Substitutions in a nanobody against Prochlorococcus UmuD

The nanobody covers a patch of loops, strands and a little helix on the putative SOS mutagenesis protein UmuD from Prochlorococcus. Part of this surface is a loop carrying threonine, lysine and proline, and beside it lie hydrophobic side chains mixed with a few polar ones.

Target sequence: MKIPLLSDSVSAGFPSPADDYAEENIDLNEHLISNPFSTFFLRVKGDSMINSGIKDKDLIIVDKSLTAKPGNIIIAMIDGEFTIKRLSIKNNELYLKAENHKYPDFSFRNHIDIQIWGVVIYSIHSYL

Starting nanobody (VHH): EVKLVESGGGLVQPGGSLRLSCAASGSISSLKDVGWYRQTPGKQRDLVADIASSGIIDYGDSVKGRFTISRDNTKNTVYLQMNSLKPEDTAVYYCYGISEYYRLYWGQGTQVTVSS

Structure prediction before any mutation:
């Protein structure tokens, strides 16, 4: 289903005819998702990533085909459970960082069962 | 275990070009990601460019359009072609690689200085 992407930047409402501003119709799945066979939606539970702007009950889009790089938010499997972390560098080594000080970080040296499952490419927060 | 050795740094005038090389002791195609970071004194290392094993390339915003990363599997080497160099590109450039086990390897760094 395609929905108009308007060409103008706005800081307020759109008091204009849609035909004058609609430059492109987009399907959000096609627009956001490059690798549909490796891409999944997940629902966020908890607030461990609140400082990165990912909130409880958000919908996240995860691509399993991407190589995780420093700075990426990723889904890791730790001790049989999925968790959301930021892949980060500290003391010239990789580690998994929680974006909430109340939650632990994880070192790859200290956990034999850490697997990176996919890279988070978008989060969607509902205001309604 | 992987060892990475950079070369090609030096002094160049603004607007000039320089090509960095990074030779790997193991097969470079076995790394999940390879590329370049740079660091100015007192600052954290910043991404310059990387190329994933899948072939996907990313560039830092400040170098996009001016720098090109490539690799040569026959020479087991990663290259960074730097064009239209600016004084703000002055930094130590580090080659890096990420193994399939998420071990991070760094080269020793090579100094690039852009000055008249």
């Amino acid at each position: 289903m395609k929905i108009p992407l308007l060409s103008d930047s706005v800081s307020a409402g759109f008091p204009s005819p849609a035909d004058d501003y609609a430059e492109e119709n987009i399907d959000l799945n096609e627009h956001l998702i490059s690798n549909p066979f490796s891409t999944f939606f997940l629902r966020v539970k908890g607030d461990s990533m609140i400082n990165s702007g990912i909130k409880d009950k958000d919908l996240i889009i995860v691509d399993k085909s991407l190589t995780a790089k420093p700075g990426n938010i990723i889904i890791a499997m730790i001790d049989g459970e999925f968790t959301i972390k930021r892949l980060s560098i500290k003391n010239n080594e990789l580690y998994l960082k929680a974006e909430n000080h109340k939650y632990p970080d994880f070192s790859f040296r200290n956990h034999i069962d850490i697997q990176i499952w996919g890279v988070v490419i978008y989060s969607i927060h509902s205001y309604l | 275990e992987v060892k990475l050795v950079e070369s090609g740094g030096g002094l160049v005038q603004p607007g000039g070009s320089l090509r960095l090389s990074c030779a790997a002791s193991g097969s470079i195609s076995s790394l999940k990601d390879v590329g370049w970071y740079r660091q100015t004194p007192g600052k954290q290392r910043d991404l310059v460019a990387d190329i994933a094993s899948s072939g996907i390339i990313d560039y830092g915003d400040s170098v996009k359009g001016r720098f090109t990363i490539s690799r040569d599997n026959t020479k087991n080497t990663v290259y960074l072609q730097m064009n239209s160099l600016k004084p703000e590109d002055t930094a130590v450039y580090y080659c890096y690689g990420i193994s399939e086990y998420y071990r991070l390897y760094w080269g020793q760094g090579t100094q690039v200085t852009v000055s008249s």

All structures and binding outcomes here come from computation, and none has been measured. Numbering runs sequentially along each chain and follows no antibody scheme.

In the starting model, the binder's Asp33 (CDR1) rests against target Lys69, while Asp50 and Asp58 (CDR2) form salt bridges with that lysine and Ala52 lies against target Thr67. From CDR3, Ile98, Tyr102 and Leu104 gather around target Leu94, and framework Trp106 hydrogen-bonds to the backbone of target Asn92. Each mutant is made from, and compared with, the best design so far, called the parent.

1. S53Q leaves predicted binding about the same. The binder's Ser53, in CDR2, only grazes target Thr67, and the longer glutamine finds no lasting partner. Binder Arg103 also comes near the like-charged target Arg109, with no evident net cost. Position 53 seems to contribute little with either side chain, and serine stays.

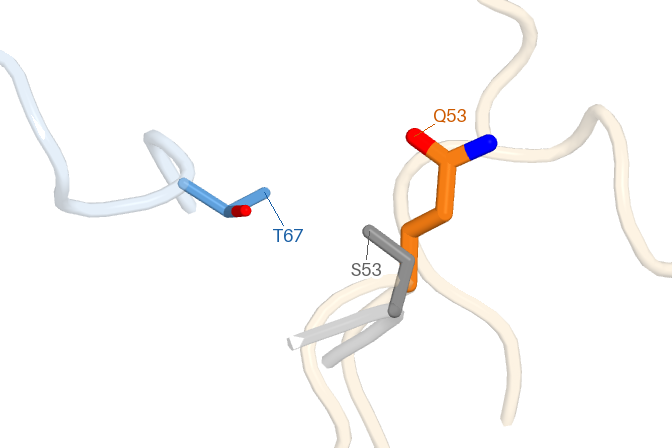
S53Q beside target Thr67, with the old side chain in gray, the new one in orange and the target in blue. The close-ups each come from a single predicted structure, whose polar contacts are dashed; the text goes by what most predictions agree on, which may be fewer bonds.

2. D33E/D50L/A52H is predicted to bind far more weakly. In the parent, Asp33 and Asp50 meet target Lys69 and Ala52 meets Thr67, but the mutant cannot be placed reliably. Leucine removes the charge behind the Asp50 salt bridge, and the other substitutions add bulk near the same loop. Any of these could hurt, and the set is dropped.

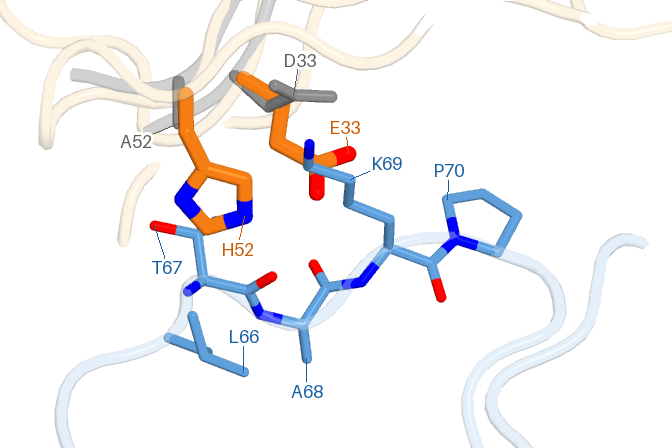
A52H and D33E laid onto the parent's pose, with the target loop from Leu66 to Pro70.

3. With D50E, the modelled interaction gets much weaker. Glutamate keeps the charge that binder Asp50 offers target Lys69, yet no dependable binding arrangement emerges. The likely inference is that this salt bridge depends on reach as well as charge, so that an extra methylene misplaces the carboxylate or crowds its neighbours. Asp50 is retained.

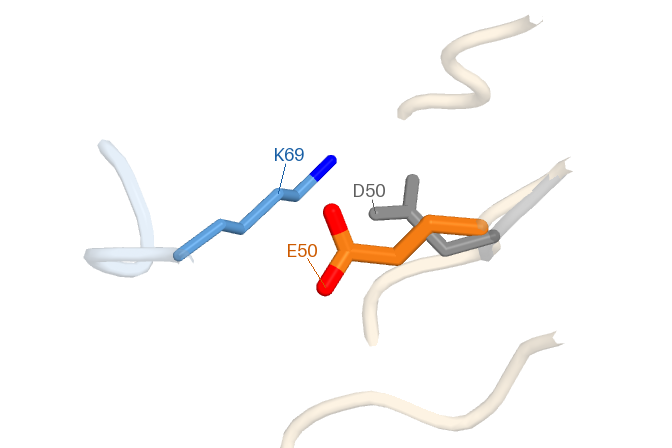
D50E laid onto the parent's pose, next to target Lys69.

4. Y102L weakens predicted binding sharply. The binder's Tyr102 lies against target Leu94, Phe108 and Ile116, a hydrophobic group well suited to a broad ring. Leucine is also hydrophobic, but it is shorter and branched, and may be unable to span them. The mutant's placement is too uncertain to confirm this, and the parent stands.

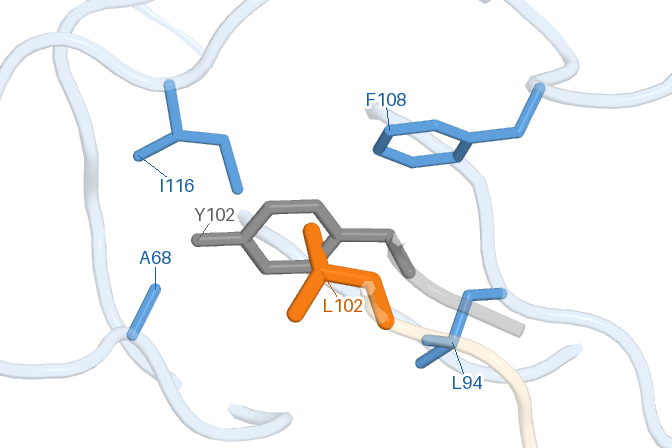
Y102L among target Ala68, Leu94, Phe108 and Ile116.

5. K32T/I56T/I98V is expected to bind much more weakly. In the parent, Lys32 brushes target Thr67, Ile56 lightly meets Leu66 and Lys69, and Ile98 sits against Pro70 and Leu94. Every replacement is smaller, and the mutant has no trustworthy docked structure. Lost surface contact is a plausible cause, though no single substitution can be blamed, and none is kept.

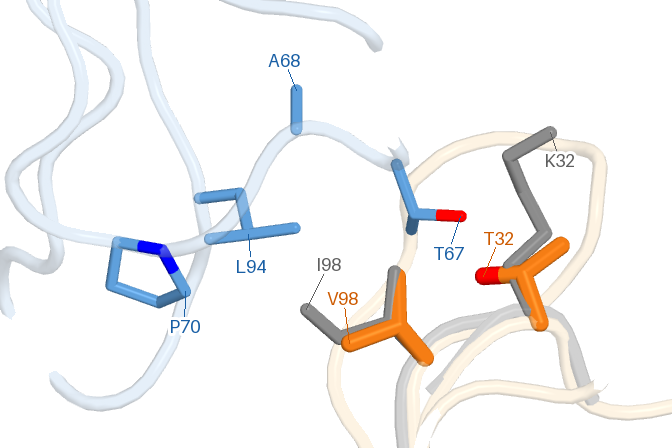
I98V and K32T laid onto the parent's pose, with target Thr67, Ala68, Pro70 and Leu94.

6. Y102F makes the modelled interaction weaker. Phenylalanine preserves the ring that faces target Leu94, Phe108 and Ile116, which may be why it costs less than leucine does. Even so, the binder's position becomes uncertain, and the parent's contacts do not explain why removing the hydroxyl matters in this design. Tyrosine stays.

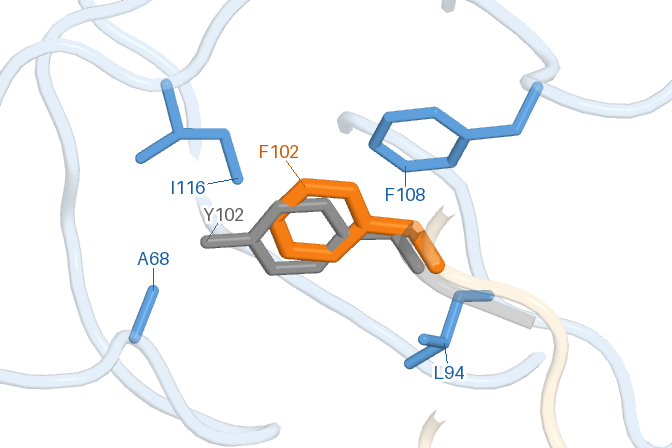
Y102F with target Ala68, Leu94, Phe108 and Ile116.

7. A52D is predicted to bind more tightly. The binder's Ala52 touches only target Thr67, whereas aspartate keeps that contact and also reaches Lys69, forming a salt bridge. A short acidic side chain appears to suit this CDR2 position because it engages the lysine's positive charge while adding little bulk. This mutant becomes the parent.

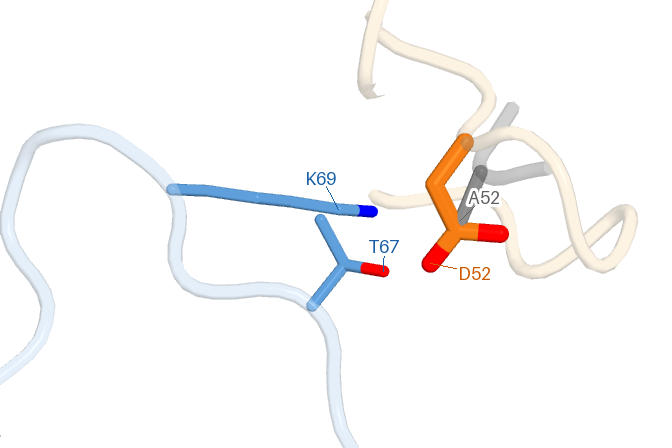
A52D beside target Thr67 and Lys69.

8. S54N makes no appreciable difference to the modelled interaction. Binder Ser54, in CDR2, has no persistent contact with the target, and asparagine just skims Thr67. Exchanging small polar residues at the rim probably buries too little surface to matter, so the parent still carries A52D alone.

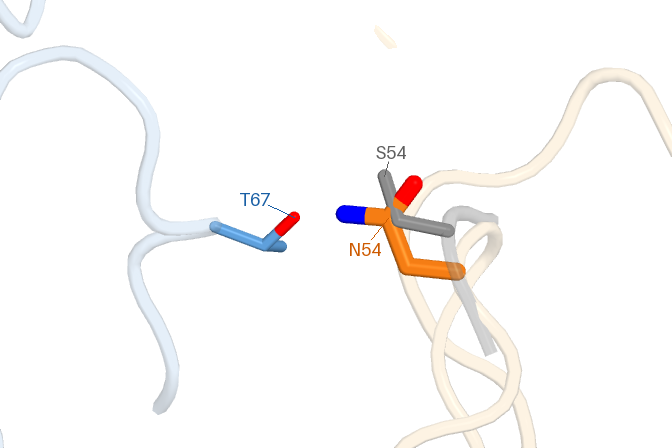
S54N near target Thr67.

9. L104I is predicted to bind far more weakly. The binder's Leu104, in CDR3, nestles against target Ile89, Glu93 and Leu94, and with isoleucine the complex is no longer well defined. The two side chains are equal in size and similarly hydrophobic, which points to shape: branching next to the backbone may spoil the fit against these strand residues. Leucine is kept.

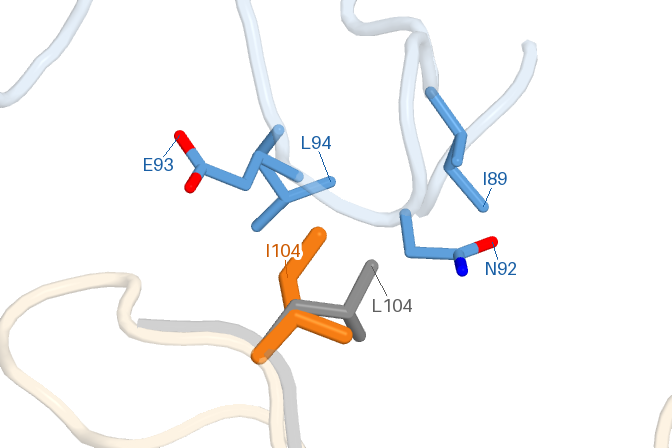
L104I laid onto the parent's pose, with target Ile89, Asn92, Glu93 and Leu94.

10. With D58R, the modelled interaction gets stronger. The binder gives up the Asp58 salt bridge and places a positive charge near target Lys69, which on charge alone looks unfavorable. However, arginine lies against that lysine and hydrogen-bonds to the backbone of target Pro70. These gains apparently outweigh both the repulsion and the loss of contact between binder Lys32 and target Thr67, perhaps because Asp50 and Asp52 already offset the lysine's charge. The parent is now A52D/D58R.

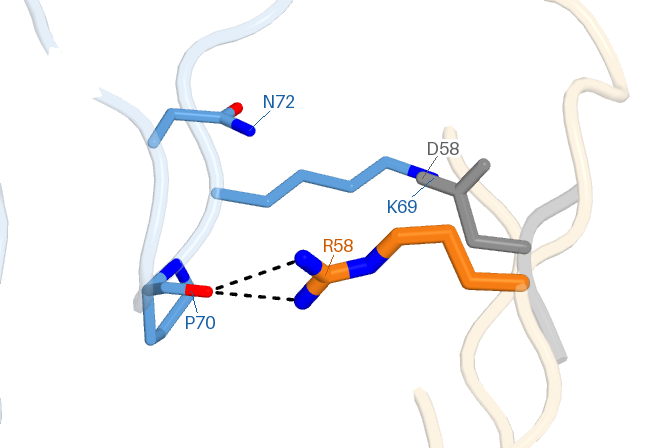
D58R with target Lys69, Pro70 and Asn72.

11. S54N, made on this new parent, is expected to bind about as well as the parent does. Where the binder's serine has no stable partner, asparagine makes glancing contact with target Ser65 and Thr67. As in mutant 8, such a light touch seems to add little, and the substitution is not taken up here.

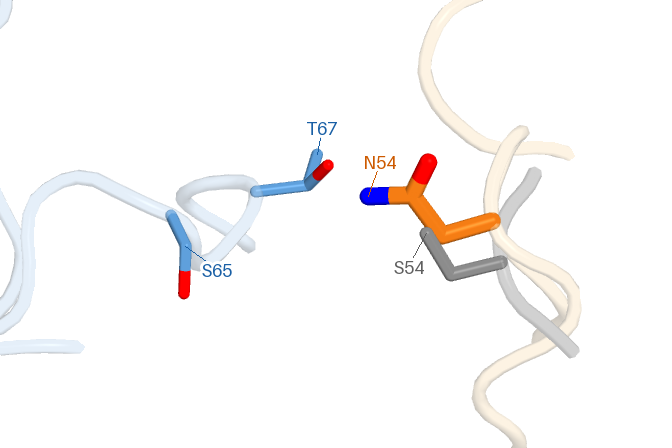
S54N near target Ser65 and Thr67.

12. D52E is predicted to bind more weakly. Glutamate retains the contacts with target Thr67 and Lys69, including the salt bridge, and adds a hydrogen bond to Thr67. Binder Lys32 also regains Thr67, but a backbone hydrogen bond from binder Ile56 to Lys69 disappears. One reading is that the longer acid nudges CDR2 out of position, costing more than the new contacts return. Asp52 remains.

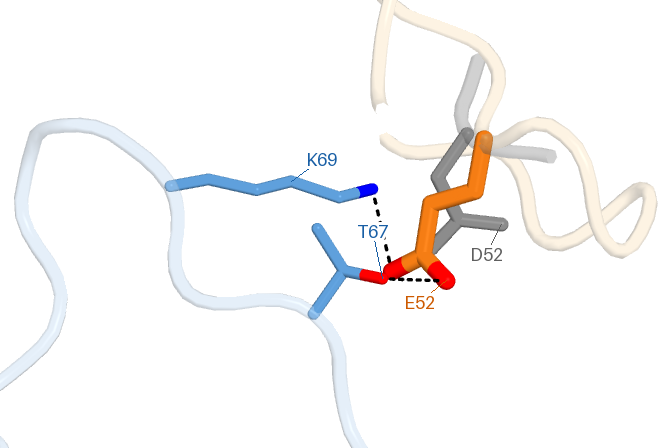
D52E beside target Thr67 and Lys69.

13. Y102F on the A52D/D58R parent leaves the modelled interaction essentially unchanged. Phenylalanine covers target Leu94, Phe108 and Ile116 as tyrosine does and also reaches Leu87, while binder Lys32 returns to target Thr67. The contrast with mutant 6 suggests that the ring does most of the work and that the hydroxyl becomes dispensable once CDR2 is better anchored. With no gain, the parent keeps tyrosine.

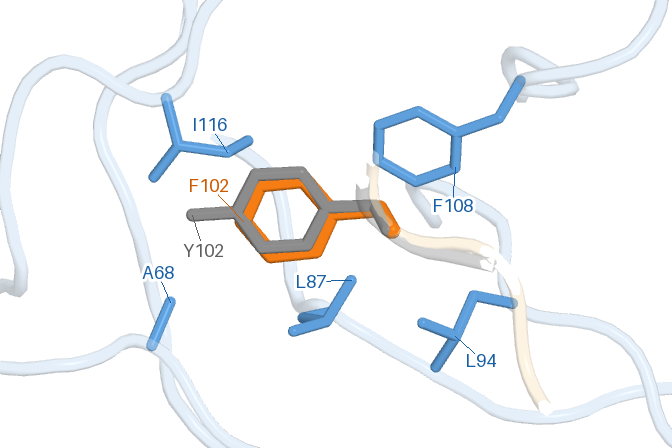
Y102F among target Ala68, Leu87, Leu94, Phe108 and Ile116.

14. D52H makes the modelled interaction much weaker. Binder Asp52 fits against target Thr67 and pairs with Lys69, whereas the histidine mutant yields no reliable complex. A bulkier, mostly neutral ring would forfeit the salt bridge and could crowd the loop, so both charge and size may be involved. The parent is unchanged.

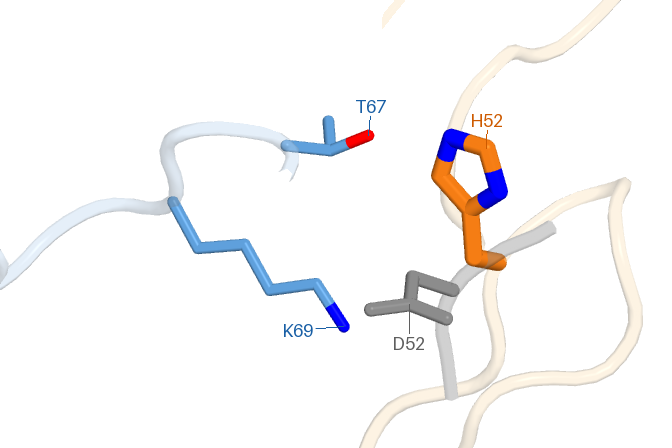
D52H beside target Thr67 and Lys69.

15. For D52Y/Y96K/L104F, predicted binding falls steeply. Tyrosine removes the acid facing target Lys69, lysine puts a charge where binder Tyr96 grazes Pro70, and phenylalanine enlarges the side chain facing Ile89, Glu93 and Leu94. The mutant's own contacts are too uncertain to read. Earlier single substitutions make positions 52 and 104 reasonable suspects, but the effects cannot be separated, and all three are discarded.

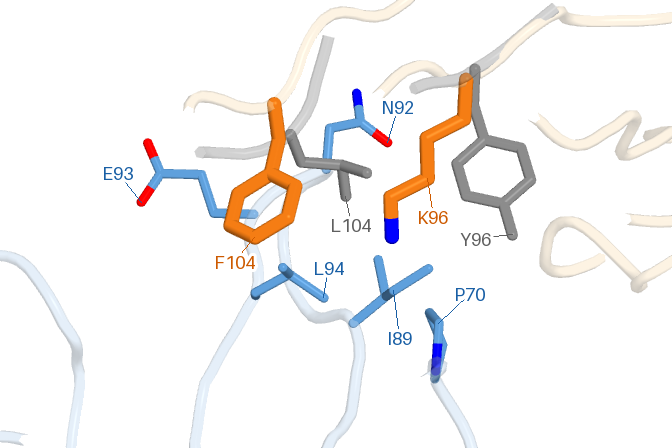
L104F and Y96K laid onto the parent's pose, with target Pro70, Ile89, Asn92, Glu93 and Leu94.

16. S54N/Y96V/I98M is predicted to bind more tightly. Binder Asn54 brushes target Ser65 and Thr67. In CDR3, Val96 loses the tyrosine's faint contact with target Pro70, and Met98 keeps Leu94 but lets go of Pro70. Elsewhere, binder Lys32 settles against Thr67 and framework Arg45 gains a hydrogen bond to target Asn92. Since S54N alone is neutral on this parent, the CDR3 substitutions probably matter, perhaps by letting the binder seat differently, but neither can be credited individually. All three are carried forward.

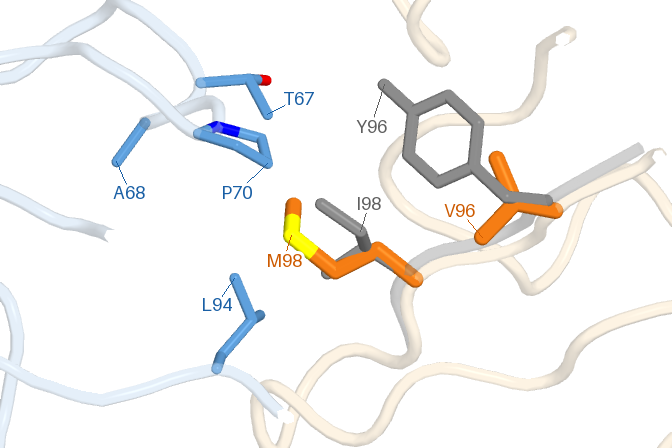
I98M and Y96V with target Thr67, Ala68, Pro70 and Leu94.

The best design overall is mutant 16, which differs from the start by A52D/S54N/D58R/Y96V/I98M. It is predicted to bind far more tightly than the starting nanobody, and its interface is modelled with confidence.

Final sequence: EVKLVESGGGLVQPGGSLRLSCAASGSISSLKDVGWYRQTPGKQRDLVADIDSNGIIRYGDSVKGRFTISRDNTKNTVYLQMNSLKPEDTAVYYCVGMSEYYRLYWGQGTQVTVSS

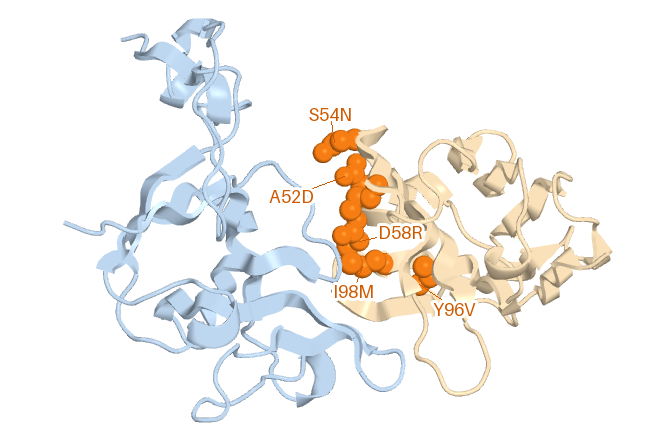
The whole final complex, with the target in pale blue, the binder in pale orange and the side chains that differ from the start as orange spheres.

Against this target, the predictions favor short acidic side chains around Lys69. The binder's Asp33, Asp50 and Asp52 all form salt bridges with it in the final model, and Ile56 adds a backbone hydrogen bond. Charge alone is not enough, since glutamate does worse than aspartate at both 50 and 52. At binder position 58, the preference is for arginine, which can reach the backbone of target Pro70.

On the hydrophobic patch, the predictions favor an aromatic ring at binder position 102, facing target Leu94, Phe108 and Ile116, with tyrosine the safer choice across parents. Position 104 does best as leucine, against target Ile89, Glu93 and Leu94. Val96 and Met98 are supported only together, alongside Asn54. The binder's framework residues Tyr37, Arg45 and Trp106 complete the contact around target Ile89 and Asn92, although no mutant tests them.

The substitutions to avoid, by these predictions, are longer acids at binder positions 50 and 52, a bulky ring at 52, leucine in place of the ring at 102 and isoleucine at 104. The polar exchanges at 53 and 54 are tolerated, but on their own they bring no predicted gain in binding.